The target is an HNH domain-containing protein from Gammaproteobacteria.

Target sequence: MIKFEKEFIEYLMSRHKAVKIDTACSYLSYLRRVDKQLYGINFHTEVTCLDDIKNLVLGLRATGMPERSINNCDVAMRAYLNFIDVVINSEKLFPEESNIYVEGTTVSVKVNRFERNLKARVACIGHHGVTCKVCDINFNYTYGRIGTGFIHVHHVKPLSEINQEYIVDPVNDLVPVCPNCHSMLHRKTPPYTILELKKIMAK

Starting binder sequence: RRRRGGDNMYYVITIFLNGEYQDTLDGFDTREEAEEAAAFLREDVPHLYAKENGLSEFDPYTFEVRVEEKEEE

The two are predicted to dock like this:
């Protein structure tokens, strides 16, 4: 069973600018082939790590599937696992942000929707790192392994400058911030700038 | 129907994390197919391999995906 098929196609096309709909649909077809050959796989719950994929590959090989077909299925399964980890399961990694901003204001929810765009988040973090741009905390340094990868992103472009055709620029429009500084930035509308909050903290 | 490229040539993808071998995907018929798959892997899997090796997805590391031409024996 392949959940989130539409979202997976969108993920593939937006991560790989040259990927056409036909190529993305082929990856979905490879997942359906694995599901058929192995008598039903619930990918989004049963495939949670690379070892799960390697076990499925062994199973495909045991069915006599040609190695080239197995490799296509393997690449597709790895892409789907990344999609689940990065796009679908992100809300489970940051439950306070989702709950807090839903109950806050309409403006905060819209800004948090851009900040909860996990494709843009991953690109922001890949470029800027995981250190808070306001207070310089790194959660892995402070809390060890439980803090690894833990950071929020903040959308710095004012909502008044955004139309429905706007595509977030993860490098220039997003910055990493800790939950405390993220909350402080949103104490007013429009939010404080990074520089403004830094000045407040330095008094 | 799939066709083989060149004179019994096929293409292999080899994955390294911090210079250490991680995985091989082989049996690609053309370089174009292998390079397309390698491009997906470079973007989609570094954090998976980092996680499996006890690194966070944001810890510094090198990640390499090589496409190599092989001759069938």
């Amino acid at each position: 069973m392949i959940k989130f098929e539409k979202e997976f196609i969108e993920y593939l096309m937006s991560r790989h600018k040259a990927v056409k709909i036909d190529t993305a649909c082929s990856y979905l077809s490879y997942l359906r082939r694995v599901d058929k050959q192995l008598y039903g796989i619930n990918f989004h719950t049963e495939v949670t790590c690379l070892d799960d994929i390697k076990n499925l590959v062994l199973g495909l090989r045991a069915t006599g599937m040609p190695e080239r077909s197995i490799n296509n299925c393997d690449v597709a399964m790895r892409a789907y696992l990344n999609f689940i980890d990065v796009v679908i399961n992100s809300e489970k990694l940051f439950p306070e942000e989702s709950n807090i901003y839903v109950e806050g204001t309409t403006v905060s929810v819209k800004v948090n929707r851009f900040e909860r765009n996990l494709k843009a988040r991953v690109a922001c973090i890949g470029h800027h790192g995981v250190t808070c741009k306001v207070c310089d905390i790194n959660f892995n340094y402070t809390y060890g392994r439980i803090g690894t990868g833990f950071i929020h992103v903040h959308h710095v472009k004012p909502l008044s400058e955004i139309n429905q055709e706007y595509i977030v620029d993860p490098v220039n429009d997003l910055v990493p911030v800790c939950p405390n500084c993220h909350s402080m930035l949103h104490r007013k509308t429009p939010p404080y700038t990074i520089l403004e909050l830094k000045k407040i903290m330095a008094k | 129907r799939r066709r083989r490229g060149g004179d019994n040539m096929y293409y292999v993808i080899t994955i390294f994390l911090n210079g250490e071998y991680q995985d091989t995907l082989d049996g690609f018929d053309t370089r174009e197919e292998a390079e397309e798959a390698a491009a997906f892997l470079r973007e989609d899997v570094p954090h998976l391999y980092a996680k499996e090796n006890g690194l966070s997805e944001f810890d510094p590391y090198t990640f390499e995906v090589r496409v190599e031409e092989k001759e069938e024996e």

All structures and binding changes here come from computational prediction, not from experiments.

## Candidate 1

Q: What does D29E/L48R/E52Q do to the starting binder?

A: Predicted affinity falls, so the start remains the baseline. The substitutions sit in a loop (29) and helix 1 (48 and 52). Neither design docks convincingly, so contacts cannot explain the drop.

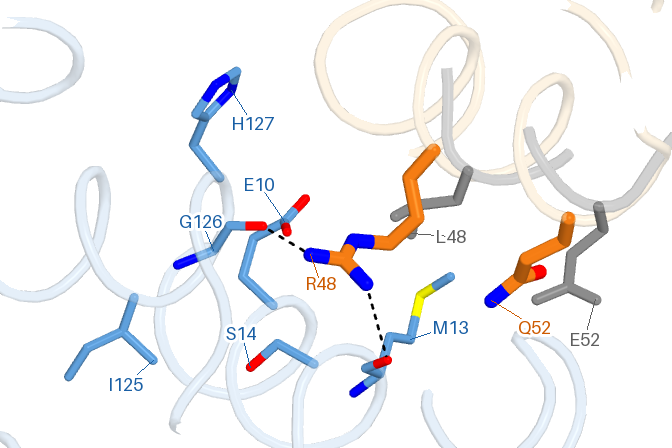
L48R/E52Q near target M13 and I125, with the old binder overlaid on the new pose; old side chains are gray, new ones orange and target residues blue. Here and below, any dashes link polar atoms that lie close in one sampled model; some don't hold up in repeat predictions, and the text doesn't count them.

## Candidate 2

Q: How does F40L/F58Y fare?

A: Predicted affinity holds about level, and the baseline stays. Helix position 40 loses its ring and loop position 58 gains a hydroxyl, but the binder's placement remains uncertain.

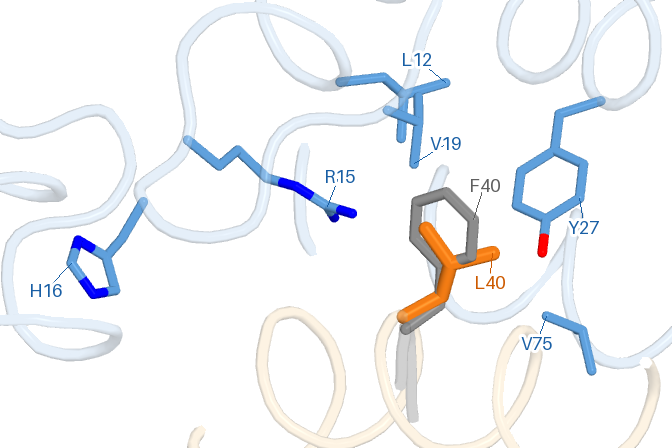
F40L beside target V19, Y27 and V75.

## Candidate 3

Q: And if F58Y comes as part of E57P/F58Y?

A: This is a far better predicted binder and becomes the baseline. A credible pose appears, with Y58 resting against target F94 and R121 and hydrogen bonding to E96. P57 only grazes target L93 and F94. Proline may stiffen the loop and position the tyrosine, though it is never tested alone.

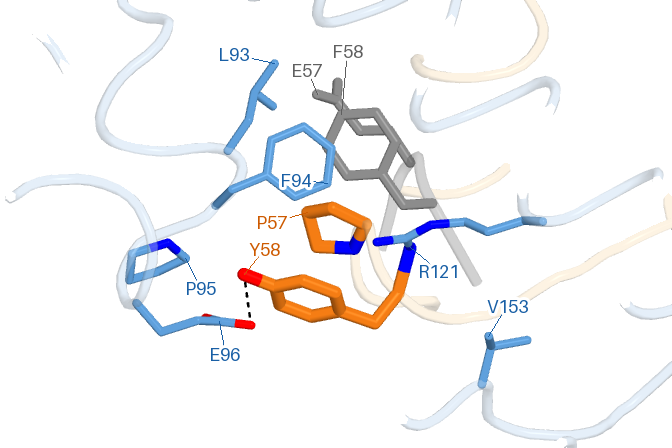
E57P/F58Y near target F94, E96 and R121, with the old binder overlaid on the new pose.

## Candidate 4

Q: What comes of F40E/Y58E?

A: Predicted affinity falls, and both are dropped. F40 lay against target H16, V19 and Y27. In a shifted pose, E40 forms salt bridges with target R15 and K17 and a hydrogen bond to Y27, while E58 has no lasting contact. The new polar bonds apparently cannot replace the aromatic packing.

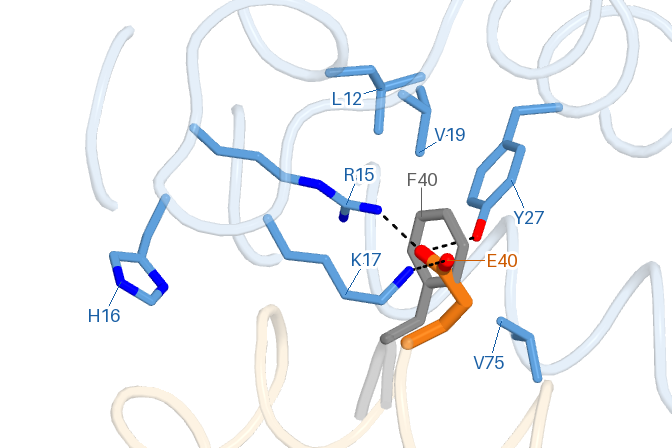
F40E among target R15, K17 and Y27.

## Candidate 5

Q: What about L25Y/Y61F?

A: It is a poorer predicted binder and is set aside. On strand 2, L25 only brushed target D74, V75 and R78; Y25 leans on D74 and hydrogen bonds to R78. Loop position 61 makes no lasting contact either way. These contacts do not explain the loss.

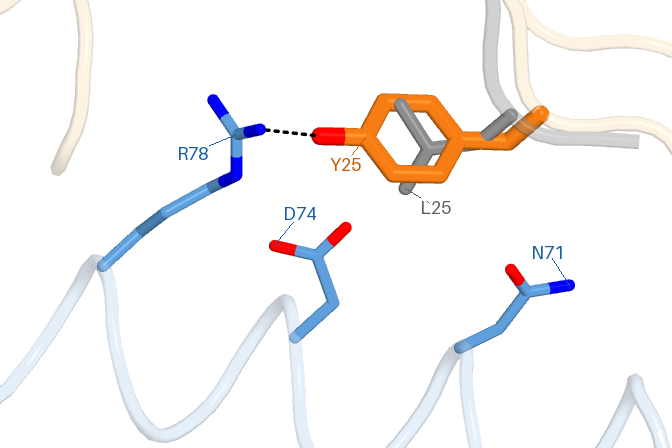
L25Y near target D74 and R78, with the old binder overlaid on the new pose.

## Candidate 6

Q: Where does F28Y/V45S/E52Q lead?

A: Predicted affinity rises, giving a new baseline. Loop residue 28 still lies against target N71, while S45 gives up valine's contact with target R78, which binder L48 now meets. Q52 stays against target L50 without placing a negative charge beside D51. Relieving that repulsion plausibly helps, but no substitution is isolated.

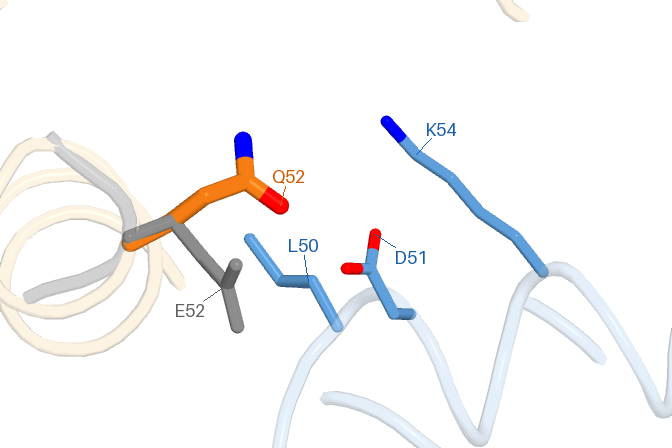
E52Q beside target L50 and D51, with the old binder overlaid on the new pose.

## Candidate 7

Q: What follows from R1W/D23N/Y28F?

A: Predicted affinity falls sharply, so the baseline stands. No reliable pose remains. R1 had no lasting contact, and an earlier baseline docked with F28. Suspicion therefore falls on strand residue D23, whose salt bridges with target K54 and R78 a neutral asparagine cannot make.

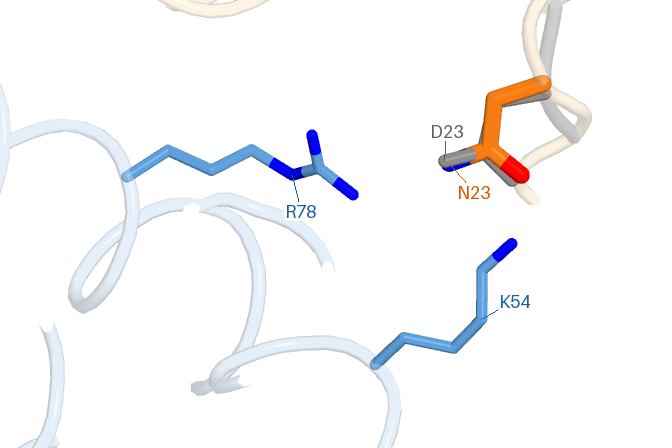
D23N near target K54 and R78.

## Candidate 8

Q: How does helix 1 take F40M/H47S?

A: The result is a poorer predicted binder and is not kept. As the pose shifts, M40 retains target V19, Y27 and V75 but loses H16 and T23. S47 hydrogen bonds to target N82, giving up histidine's bond to D85 and packing on L93. Both replacements may cover too little surface.

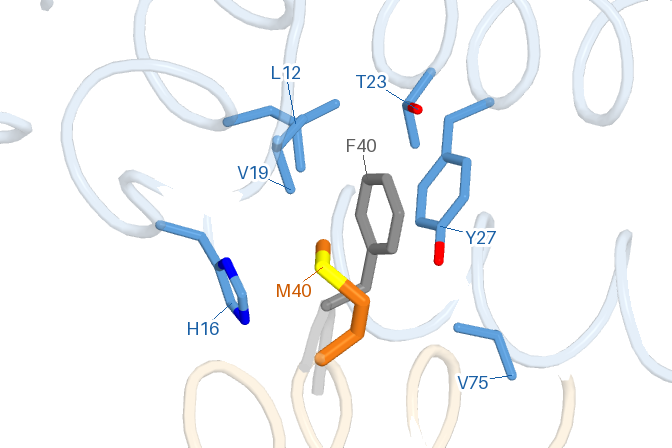
M40 in place of F40 beside target V19, T23, Y27 and V75.

## Candidate 9

Q: What is the effect of L25R/Y58A?

A: Predicted affinity falls steeply, and the pair is discarded. R25 gains a salt bridge with target D74 but sits near the similarly charged R78. A58 touches only target I125, losing tyrosine's contacts with F94, R121 and E96. Either change could be costly.

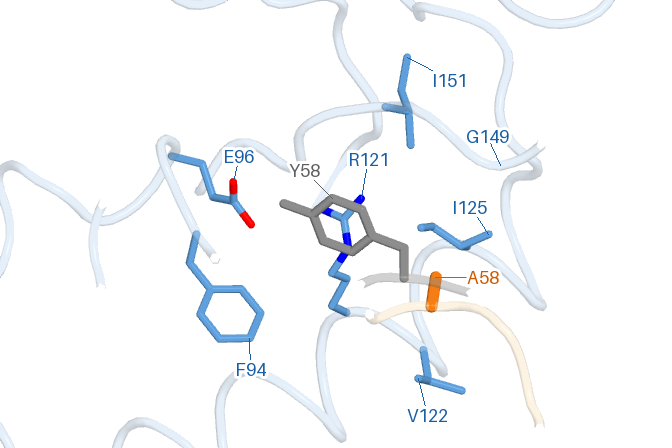
Y58A near target F94, E96, R121 and I125.

## Candidate 10

Q: What happens with L48M/Y58W?

A: It is a much poorer predicted binder, leaving the baseline in place. M48 keeps leucine's partners, target L50, R78 and L81. W58 retains only target R121, and binder K51 loses its salt bridge with target D85. The larger ring may fit badly where tyrosine sat.

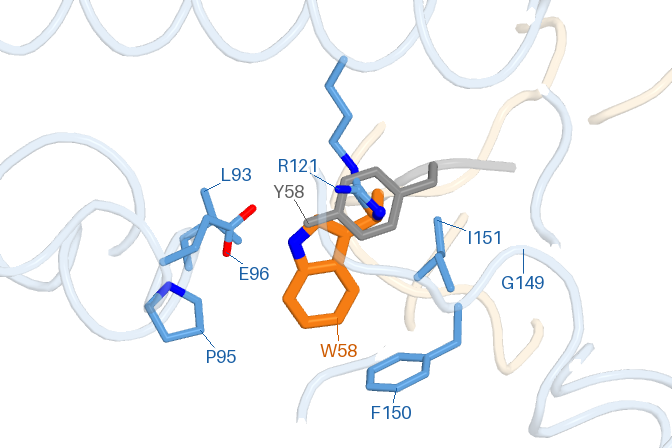
Y58W near target E96 and R121.

## Candidate 11

Q: How does E36Q/L48I compare?

A: Predicted affinity falls, and neither is kept. Helix position 36 goes from no lasting contact to grazing target T23. I48 still meets target R78 and L81 but loses L50, perhaps because isoleucine branches closer to the backbone.

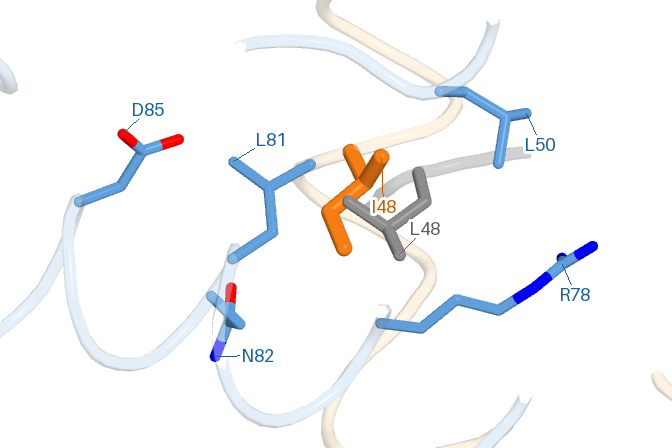
L48I beside target L50, R78 and L81.

## Candidate 12

Q: What does D29E/L48M give?

A: It gives a poorer predicted binder, so the baseline holds. E29 forms a salt bridge with target R68, which D29 only brushed, and M48 adds target N82 to leucine's contacts. The apparent gains leave the decline unexplained.

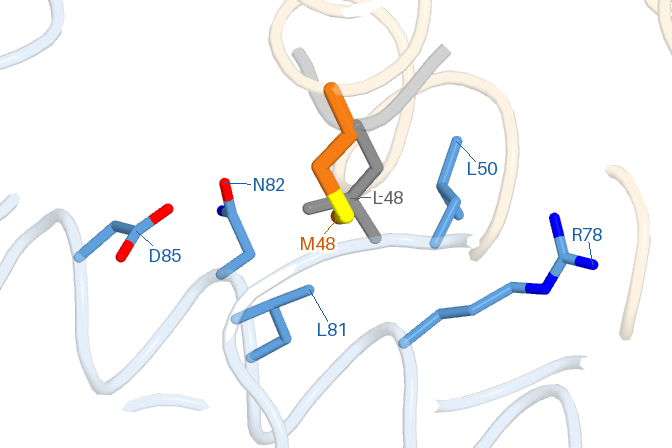
L48M beside target L50, R78, L81 and N82.

## Candidate 13

Q: What does L25F/Y49H change?

A: Predicted affinity rises greatly, and this becomes the baseline. F25 sits firmly against target N71, D74, V75 and R78, which leucine only skimmed. In helix 1, H49 preserves tyrosine's packing on target L50 and hydrogen bond to R78, and binder S45 now bonds to R78 too. A nonpolar ring probably fills the space at 25 well, although H49 may share the credit.

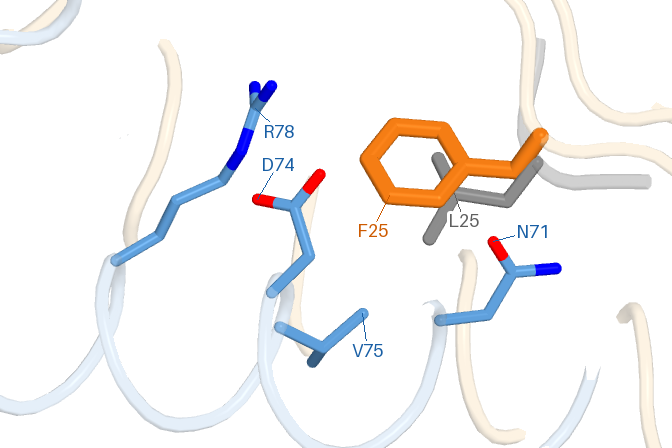
L25F against target N71, D74, V75 and R78.

## Candidate 14

Q: What results from L41A/D44Q in helix 1?

A: This is a far poorer predicted binder and is dropped. It no longer docks with any confidence. L41 covered target V75, while D44 hydrogen bonded to target Y11 and N82 and formed a salt bridge with R15. Alanine removes hydrophobic bulk and glutamine removes the charge; either loss could be responsible.

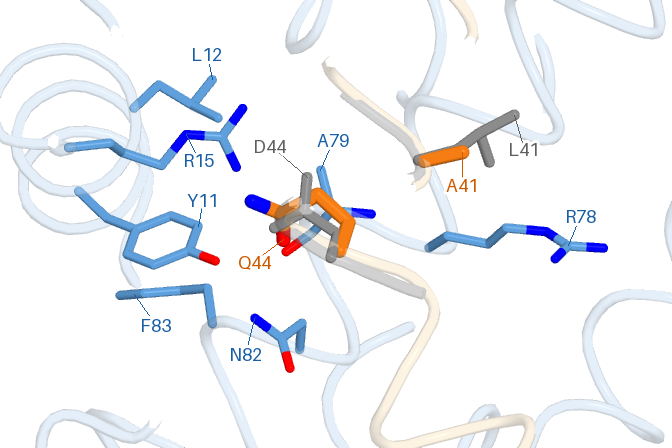
L41A/D44Q laid onto the earlier pose near target Y11, R15 and N82.

## Candidate 15

Q: How does F25H/S45A turn out?

A: Predicted affinity falls, so F25 and S45 stay. H25 hydrogen bonds to target D74 but loses V75 and R78, and A45 lacks the hydroxyl that bonded to target R78. Binder D23 also loses its salt bridge with target K54. A looser hold around the arginine may be the cause.

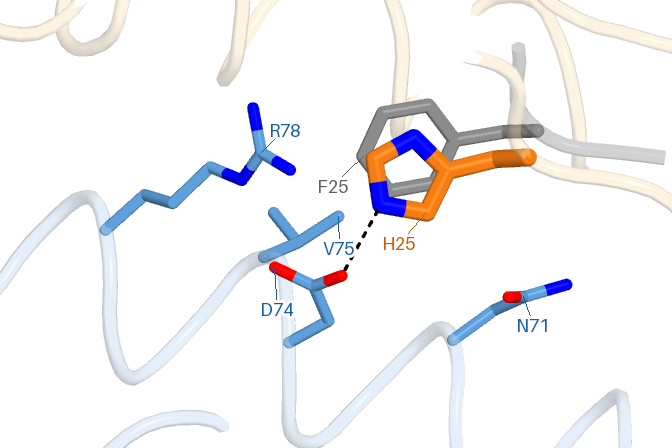
F25H near target N71, D74, V75 and R78.

## Candidate 16

Q: What about D23W/D29W/Y58M?

A: The candidate is a poorer predicted binder and is not adopted. The tryptophans lie against target K54 and R68, where the aspartates made salt bridges, and position 23 loses target R78. M58 leaves target F94 and R121 for I125 and V130. Packing seems a weak replacement for charge pairing, though the lost tyrosine may matter too.

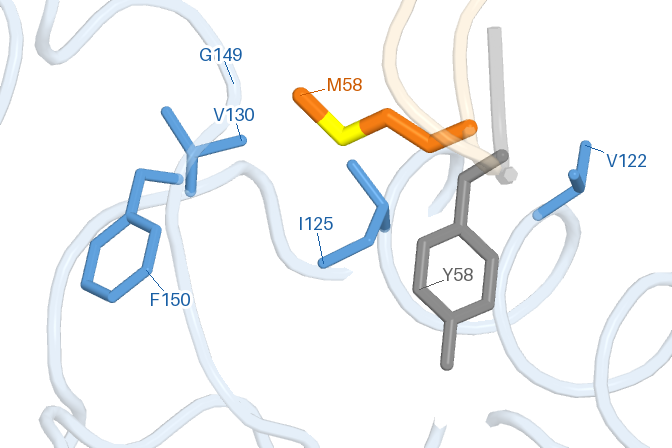
Y58M near target I125 and V130, with the old binder overlaid on the new pose.

## Candidate 17

Q: What does E33I/D44E do?

A: Predicted affinity falls, and the baseline is unchanged. In helix 1, I33 touches target R68 but cannot form glutamate's salt bridge. E44 keeps the bonds to target Y11, R15 and N82 and adds one to H16, yet the pose shifts and binder F40 loses target R15 and T23. The lost charge or the longer acid could be to blame.

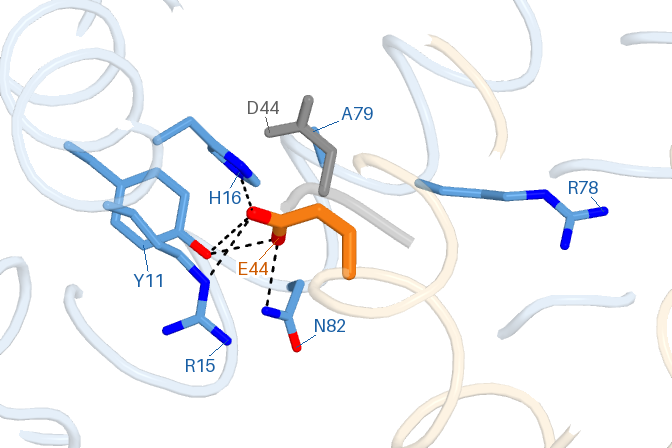
D44E among target Y11, R15, H16 and N82.

## The overall best design

Q: Which candidate comes out on top?

A: Candidate 13, carrying L25F/F28Y/V45S/Y49H/E52Q/E57P/F58Y, is a far better predicted binder than the start, with a confidently modelled interface.

Final sequence: RRRRGGDNMYYVITIFLNGEYQDTFDGYDTREEAEEAAAFLREDSPHLHAKQNGLSPYDPYTFEVRVEEKEEE

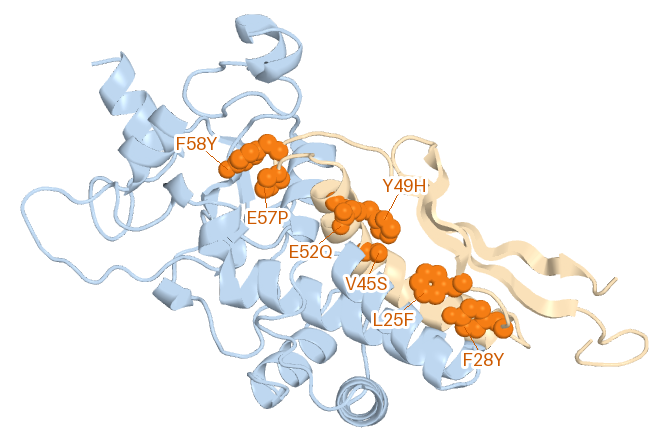
The final complex, with the target pale blue, the binder pale orange and side chains that differ from the start as orange spheres.

Q: What does this target want from a binder?

A: Most substitutions come in groups, so single-position preferences are inferences. The predictions favor phenylalanine at binder positions 25 and 40, covering the target's N71–R78 stretch and its V19/Y27/V75 patch. They favor leucine at 41 and 48, against target V75 and L81, and tyrosine at 58, following P57, against target F94 and R121.

Around this packing, they favor binder acids facing target bases: D23 with K54 and R78, D29 and E33 with R68, and D44 with R15. Binder S45 and H49 hydrogen bond to target R78, binder H47 and K51 engage target D85, and a neutral Q52 suits target D51.

The predictions disfavor neutralizing those acids, replacing Y58, or putting more polar groups at 25. Extra contacts alone do not ensure higher predicted affinity.